The target was ribonuclease P protein component 4 from a Candidatus Woesearchaeota archaeon: MVKKYINKLKQKKTALERIDELFKKAKESFNKEPKLSNRHAQLARRIAMKYKVKIPAEFKRRICKNCHAYLVPGRNCRVRTRKGHMVYYCLSCKGFMRVGYKAKL

The starting antibody Fv, numbered sequentially along each chain, was: VH: QVQLVQSGAEVKKPGASVKVSCKASGYTFTLYTIHWVRQAPGQRLEWMGWIYPDDGKTKYSQKFQGRVTITRDTSASTAYMELSSLRSEDTAVYYCAGTKPFTVLLISLRYWGQGTLVTVSS VL: DIQMTQSPSTLSASVGDRVTITCRASQSIDDLLAWYQQKPGKAPKLLIYDASKLQSGVPSRFSGSGSGTEFTLTISSLQPDDFATYYCQQYLSELPTFGQGTKVEIK

All structures and binding effects described here were computed rather than measured.

The first trial combined heavy-chain F102Y/L106M with light-chain L32K. In CDR-H3, Phe102 lay against target Leu16, Ile19, Asp20, Pro56 and Phe59, while Leu106 met target Leu9, Lys10 and Lys13, its backbone hydrogen-bonding to Lys13. In CDR-L1, Leu32 touched target Lys10. The variant was predicted to fall far short of the template, the best design so far. No reliable pose emerged; a hydroxyl in a largely nonpolar site and a positive charge beside Lys10 were both plausible liabilities.

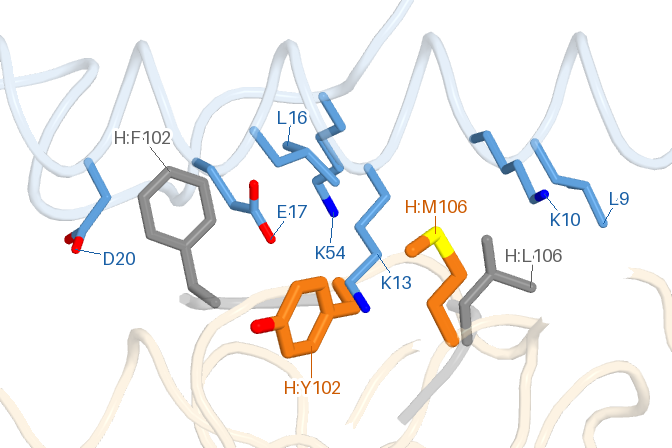
Heavy-chain F102Y/L106M overlaid on the template pose near target Lys13 and Leu16, with old side chains gray, new ones orange and target residues blue. In every panel, a dashed line is a polar contact in that particular model; the text goes by what most predictions agree on, which may be fewer bonds.

Trial 2 joined heavy-chain Y32K/F102Y to light-chain D30Q. Besides Phe102, it replaced CDR-H1 Tyr32, hydrogen-bonded to target Asp20, and CDR-L1 Asp30, which touched target Ile6 and formed salt bridges with Lys3 and Lys10. Computationally, it bound very unfavorably compared with the template. Its placement was uncertain, but glutamine could not have preserved the charge pairing.

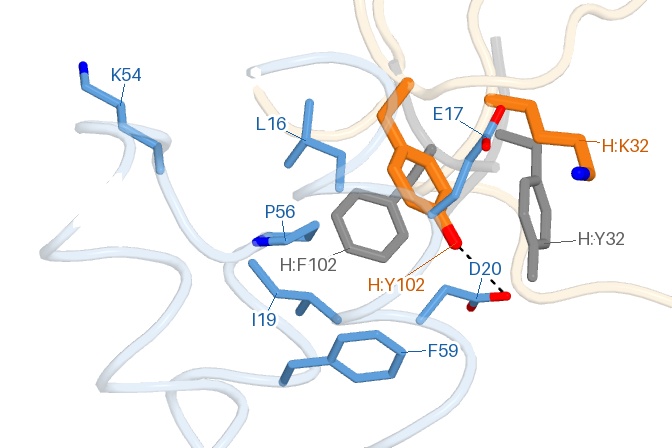
Heavy-chain Y32K/F102Y near target Leu16, Asp20 and Phe59.

Heavy-chain F102N and light-chain D30W next replaced the ring beside target Leu16 and the carboxylate facing target Lys3 and Lys10. With these applied, contact was expected to weaken greatly. No dependable pose was found. Small, polar asparagine probably suited the nonpolar patch poorly, and tryptophan offered the lysines no countercharge.

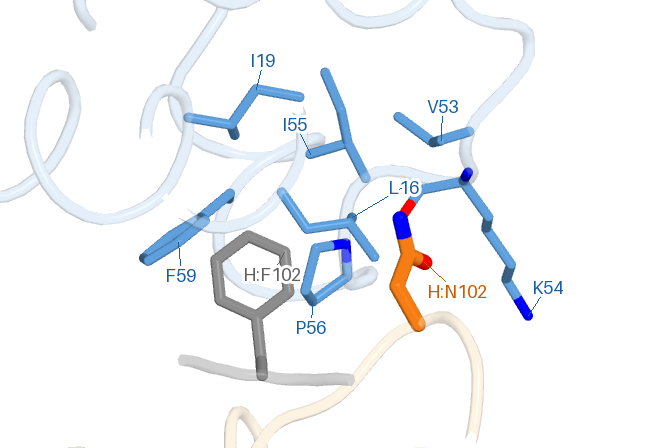
Heavy-chain F102N overlaid on the template pose near target Leu16, Ile19 and Phe59.

Trial 4 made heavy-chain L31K and light-chain D30K/L92V. CDR-H1 Leu31 had rested against target Pro56 and Phe59, while CDR-L3 Leu92, like Asp30, had touched target Ile6. The variant was a much weaker predicted binder than the template. Its pose was unresolved, although reversing the charge opposite the target's lysines could have caused repulsion.

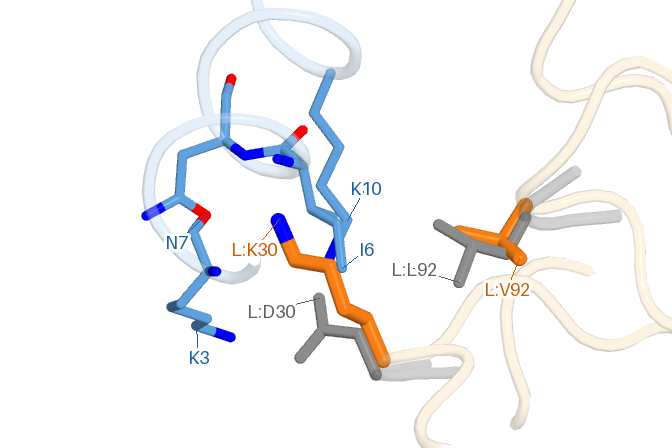
Light-chain D30K/L92V overlaid on the template pose near target Lys3, Ile6 and Lys10.

Heavy-chain T28P/V104S altered CDR-H1 Thr28, which grazed target Glu58, and CDR-H3 Val104, which had no persistent contact. In the model, this binder performed like the template and was not retained. Pro28 still grazed Glu58, Ser104 stayed disengaged, and heavy-chain Tyr27 gained a hydrogen bond to target Asp20. Both positions seemed peripheral enough to tolerate these substitutions.

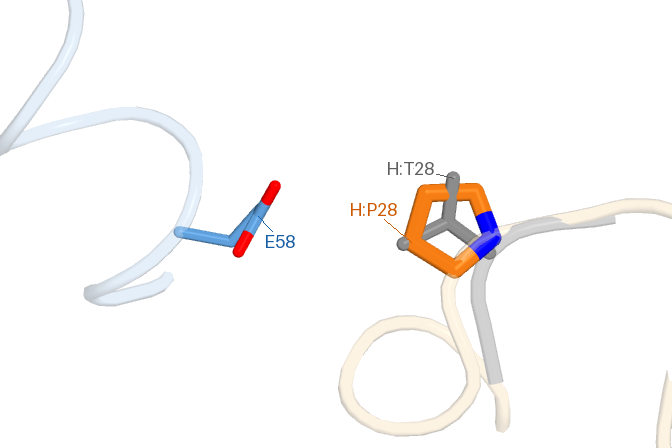
Heavy-chain T28P beside target Glu58.

In trial 6, heavy-chain Y52S/F102I/T103F replaced Phe102 together with CDR-H2 Tyr52 and CDR-H3 Thr103, which brushed target Pro56 and Leu16, respectively. Computed binding compared unfavorably with the template, and no pose could be trusted. Nonpolar character alone may have been insufficient at position 102, though the other substitutions confounded that reading.

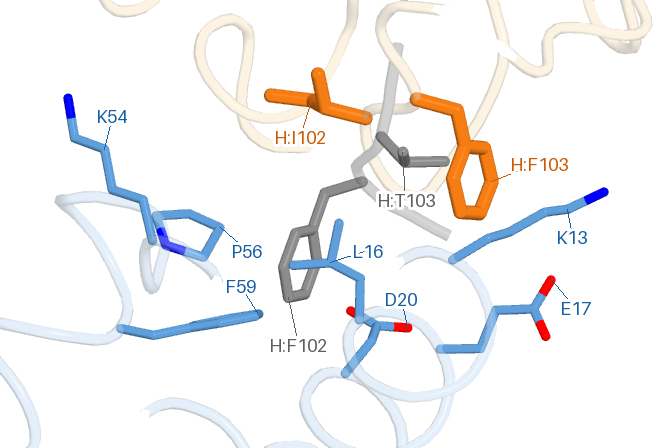
Heavy-chain F102I/T103F near target Leu16, Pro56 and Phe59.

Heavy-chain D55L/F102Y/L106F changed CDR-H2 Asp55, which lacked stable contacts, and the CDR-H3 residues lying along the target helix from Leu9 to Asp20. The interaction was predicted to weaken sharply. Without a credible pose, crowding by the larger side chains remained a conjecture.

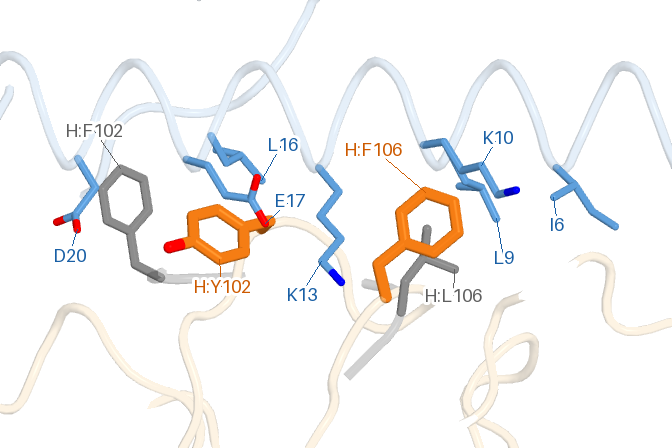
Heavy-chain F102Y/L106F overlaid on the template pose near target Leu9, Lys13 and Leu16.

Trial 8 paired heavy-chain P101L with light-chain D31F. CDR-H3 Pro101 had touched target Glu17, and CDR-L1 Asp31 had formed a salt bridge with target Lys10. The resulting variant was a weaker computed binder, with no well-defined pose. Removing a countercharge to Lys10 or altering the CDR-H3 backbone could have been responsible.

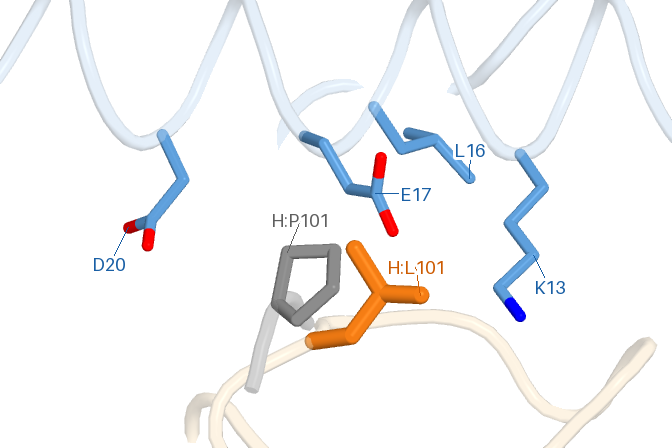
Heavy-chain P101L near target Lys13, Leu16 and Glu17.

Trial 9 combined heavy-chain P101I/I107S with light-chain L32I. Pro101 met target Glu17, Leu32 met target Lys10, and CDR-H3 Ile107 made no lasting contact. This binder was predicted to outperform the template and became the new one. Ile101 still met Glu17, Ser107 remained free, Ile32 only skimmed Lys10, and heavy-chain Thr28 settled against target Glu58. These modest shifts did not clearly explain the gain.

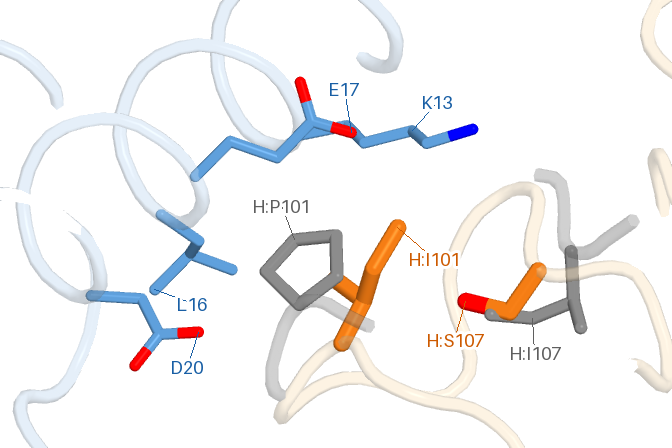
Heavy-chain P101I/I107S with target Lys13, Leu16 and Glu17.

Heavy-chain T30N/L106V was then tested with light-chain D30W. CDR-H1 Thr30, initially hydrogen-bonded to target Glu58, now only brushed it, while Leu106 and Asp30 still flanked target Lys10. Computationally, the variant bound far less favorably than the template. It lacked a reliable pose, perhaps because the salt bridges were removed and valine had less reach than leucine.

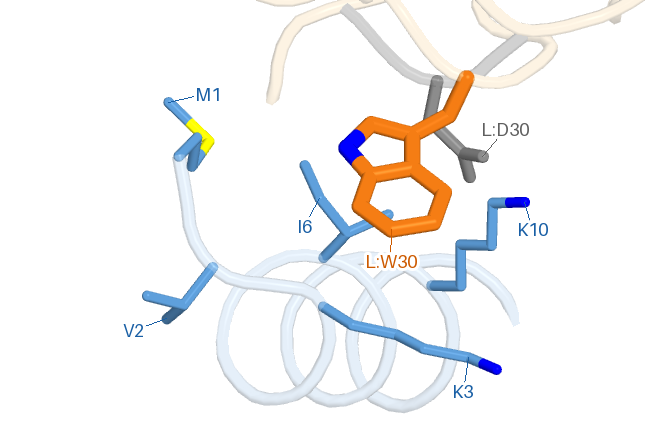
Light-chain D30W near target Lys3, Ile6 and Lys10.

Trial 11 introduced heavy-chain D54H/I101L/L105M. CDR-H2 Asp54 had touched target Pro56 and hydrogen-bonded to the Ala57 backbone; Ile101 had met target Glu17; and CDR-H3 Leu105 had grazed target Leu9, Lys12 and Lys13. Binding was expected to weaken. Leu101 reached Lys13, Leu16 and Glu17, and Met105 rested on Leu9, but His54 merely brushed Ala57 and heavy-chain Leu106 lost target Lys10. The lost interactions may have outweighed the added packing.

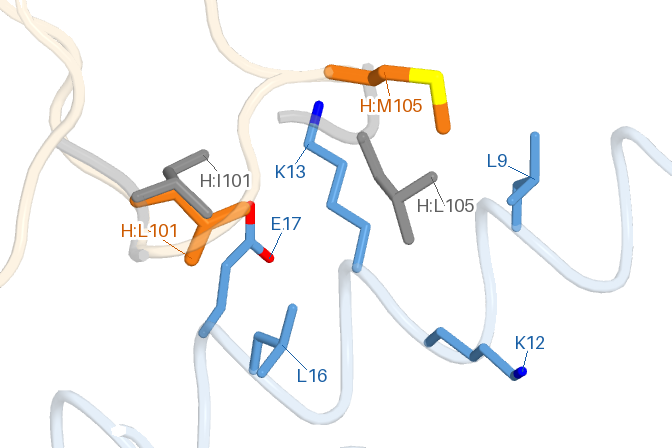
Heavy-chain I101L/L105M near target Leu9, Lys13 and Glu17.

Heavy-chain F102Y was next combined with light-chain I29Y/I32S. Phe102 still occupied the patch around target Leu16, whereas in CDR-L1, Ile29 had no regular contact and Ile32 skimmed target Lys10. This was a far weaker predicted binder, with an indeterminate pose. Every Tyr102 variant had fared badly, suggesting an unwelcome hydroxyl, although none isolated it.

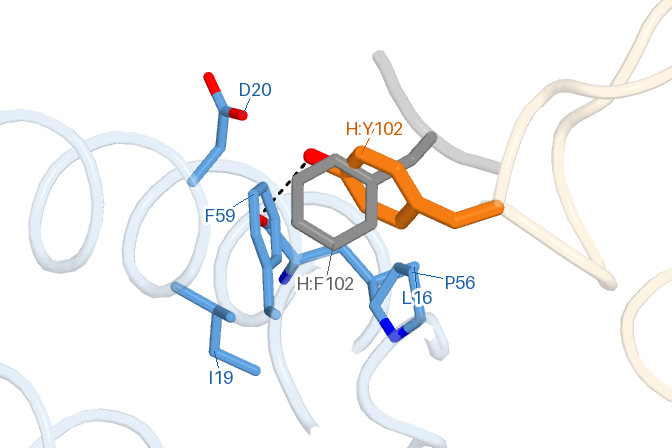
Heavy-chain F102Y near target Leu16, Ile19 and Phe59.

Trial 13 comprised heavy-chain D54S/T103I and light-chain D30M. Asp54 bonded to the target Ala57 backbone, Thr103 now leaned on target Leu16, and Asp30 paired with target Lys3 and Lys10. The modelled binder greatly underperformed the template. No convincing pose was obtained, consistent with a need for one or both aspartates.

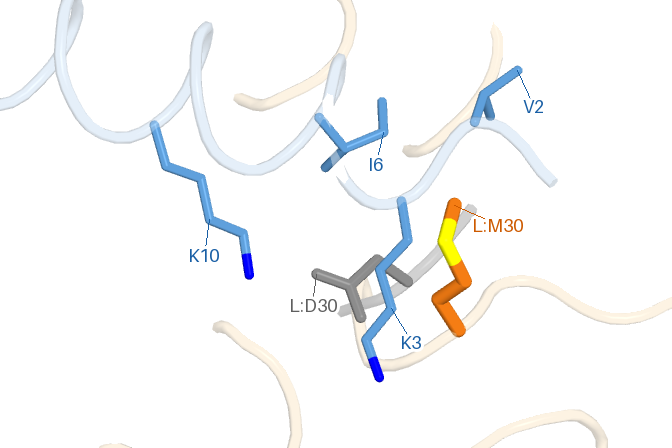
Light-chain D30M near target Lys3, Ile6 and Lys10.

Heavy-chain L31Y/D55N was accompanied by light-chain D50N. Leu31 lay against target Pro56, Glu58 and Phe59, while Asp55 and CDR-L2 Asp50 lightly touched target Lys54 and Lys13, respectively. Computed binding was less favorable than the template's. Tyr31 kept the same partners, but both asparagines disengaged, heavy-chain Asp54 lost its hydrogen bond, and heavy-chain Lys100 came near the like charge of target Lys24. Poorer charge complementarity probably contributed.

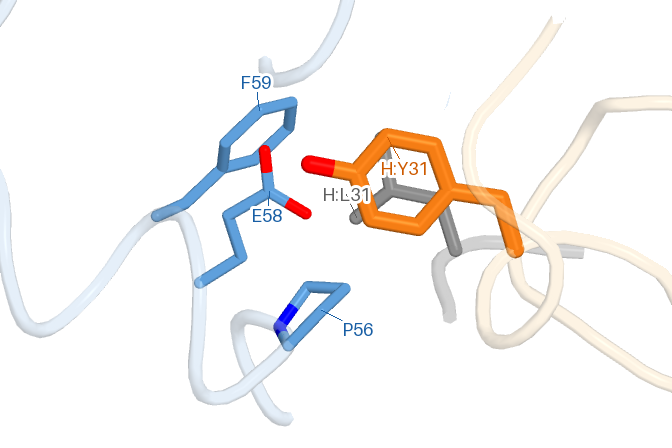
Heavy-chain L31Y beside target Pro56, Glu58 and Phe59.

Trial 15 joined heavy-chain T103S to light-chain I32L/L92P. Thr103 and Leu92 had contacted target Leu16 and Ile6, respectively, and Ile32 had skimmed target Lys10. Contact was predicted to weaken. The restored Leu32 met Lys10, but heavy-chain Leu106 lost it, Ser103 disengaged, and Pro92 only grazed target Met1, Tyr5 and Leu9. The smaller side chains likely covered the helix less well.

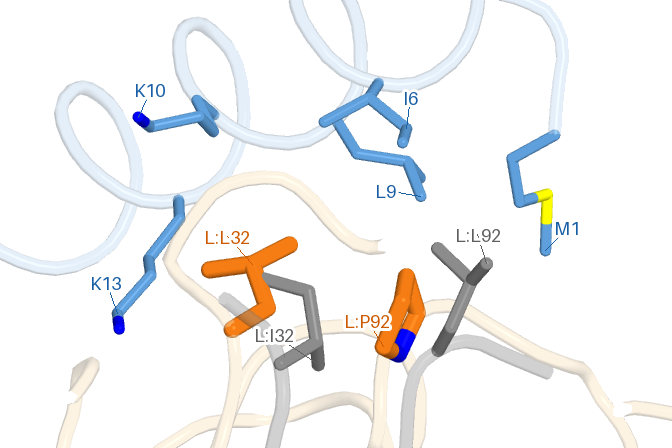
Light-chain I32L/L92P near target Ile6, Leu9 and Lys10.

Heavy-chain Y27K/L109F replaced CDR-H1 Tyr27 and CDR-H3 Leu109, neither of which consistently touched the target. The variant was a stronger predicted binder and became the template. Lys27 formed a salt bridge with target Asp20, while Phe109 stayed off the interface. Heavy-chain Ile101 gained target Leu16 and Asp20, and heavy-chain Thr103 gained target Lys13. The new charge pair was a plausible cause, though an indirect effect of Phe109 could not be excluded.

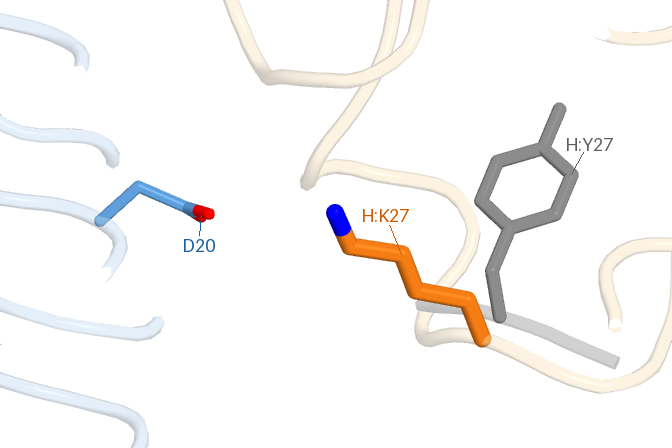
Heavy-chain Y27K beside target Asp20.

The best design overall carried heavy-chain Y27K/P101I/I107S/L109F and light-chain L32I, and was predicted to bind far better than the start, through a confidently modelled interface. Its sequence was: VH: QVQLVQSGAEVKKPGASVKVSCKASGKTFTLYTIHWVRQAPGQRLEWMGWIYPDDGKTKYSQKFQGRVTITRDTSASTAYMELSSLRSEDTAVYYCAGTKIFTVLLSSFRYWGQGTLVTVSS VL: DIQMTQSPSTLSASVGDRVTITCRASQSIDDILAWYQQKPGKAPKLLIYDASKLQSGVPSRFSGSGSGTEFTLTISSLQPDDFATYYCQQYLSELPTFGQGTKVEIK

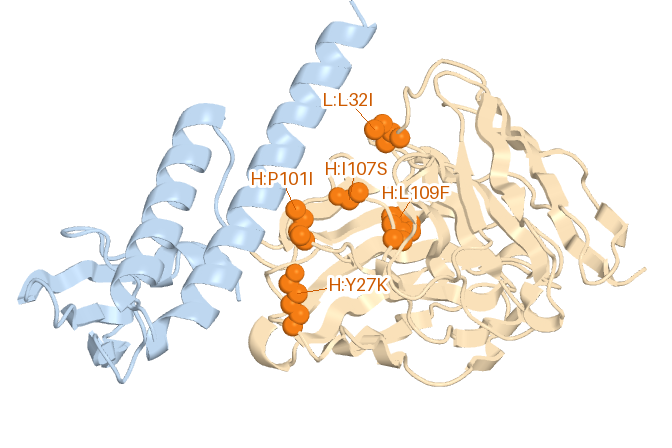
The final complex, with the target pale blue, the binder pale orange and side chains differing from the start as orange spheres.

The predictions favored nonpolar coverage of the target helix, bordered by complementary charges. On the heavy chain, this meant phenylalanine at 102 against target Leu16, Ile19, Pro56 and Phe59, with Ile101 and Thr103 alongside and Leu105 and Leu106 over target Leu9 and Lys13. Heavy-chain Leu31 covered target Pro56 and Phe59, and light-chain Leu92 covered target Ile6. The preferred polar partners were light-chain Asp30 and Asp31 for the target's N-terminal lysines, heavy-chain Lys27 for target Asp20, and heavy-chain Asp54 for the target Ala57 backbone.

The predictions disfavored replacing heavy-chain Phe102 or Leu106, even conservatively, removing acidic residues near the target's lysines, and shrinking side chains along the helix. Because every trial combined substitutions, these preferences remained inferences, best supported where losses recurred, as at heavy-chain 102 and light-chain 30.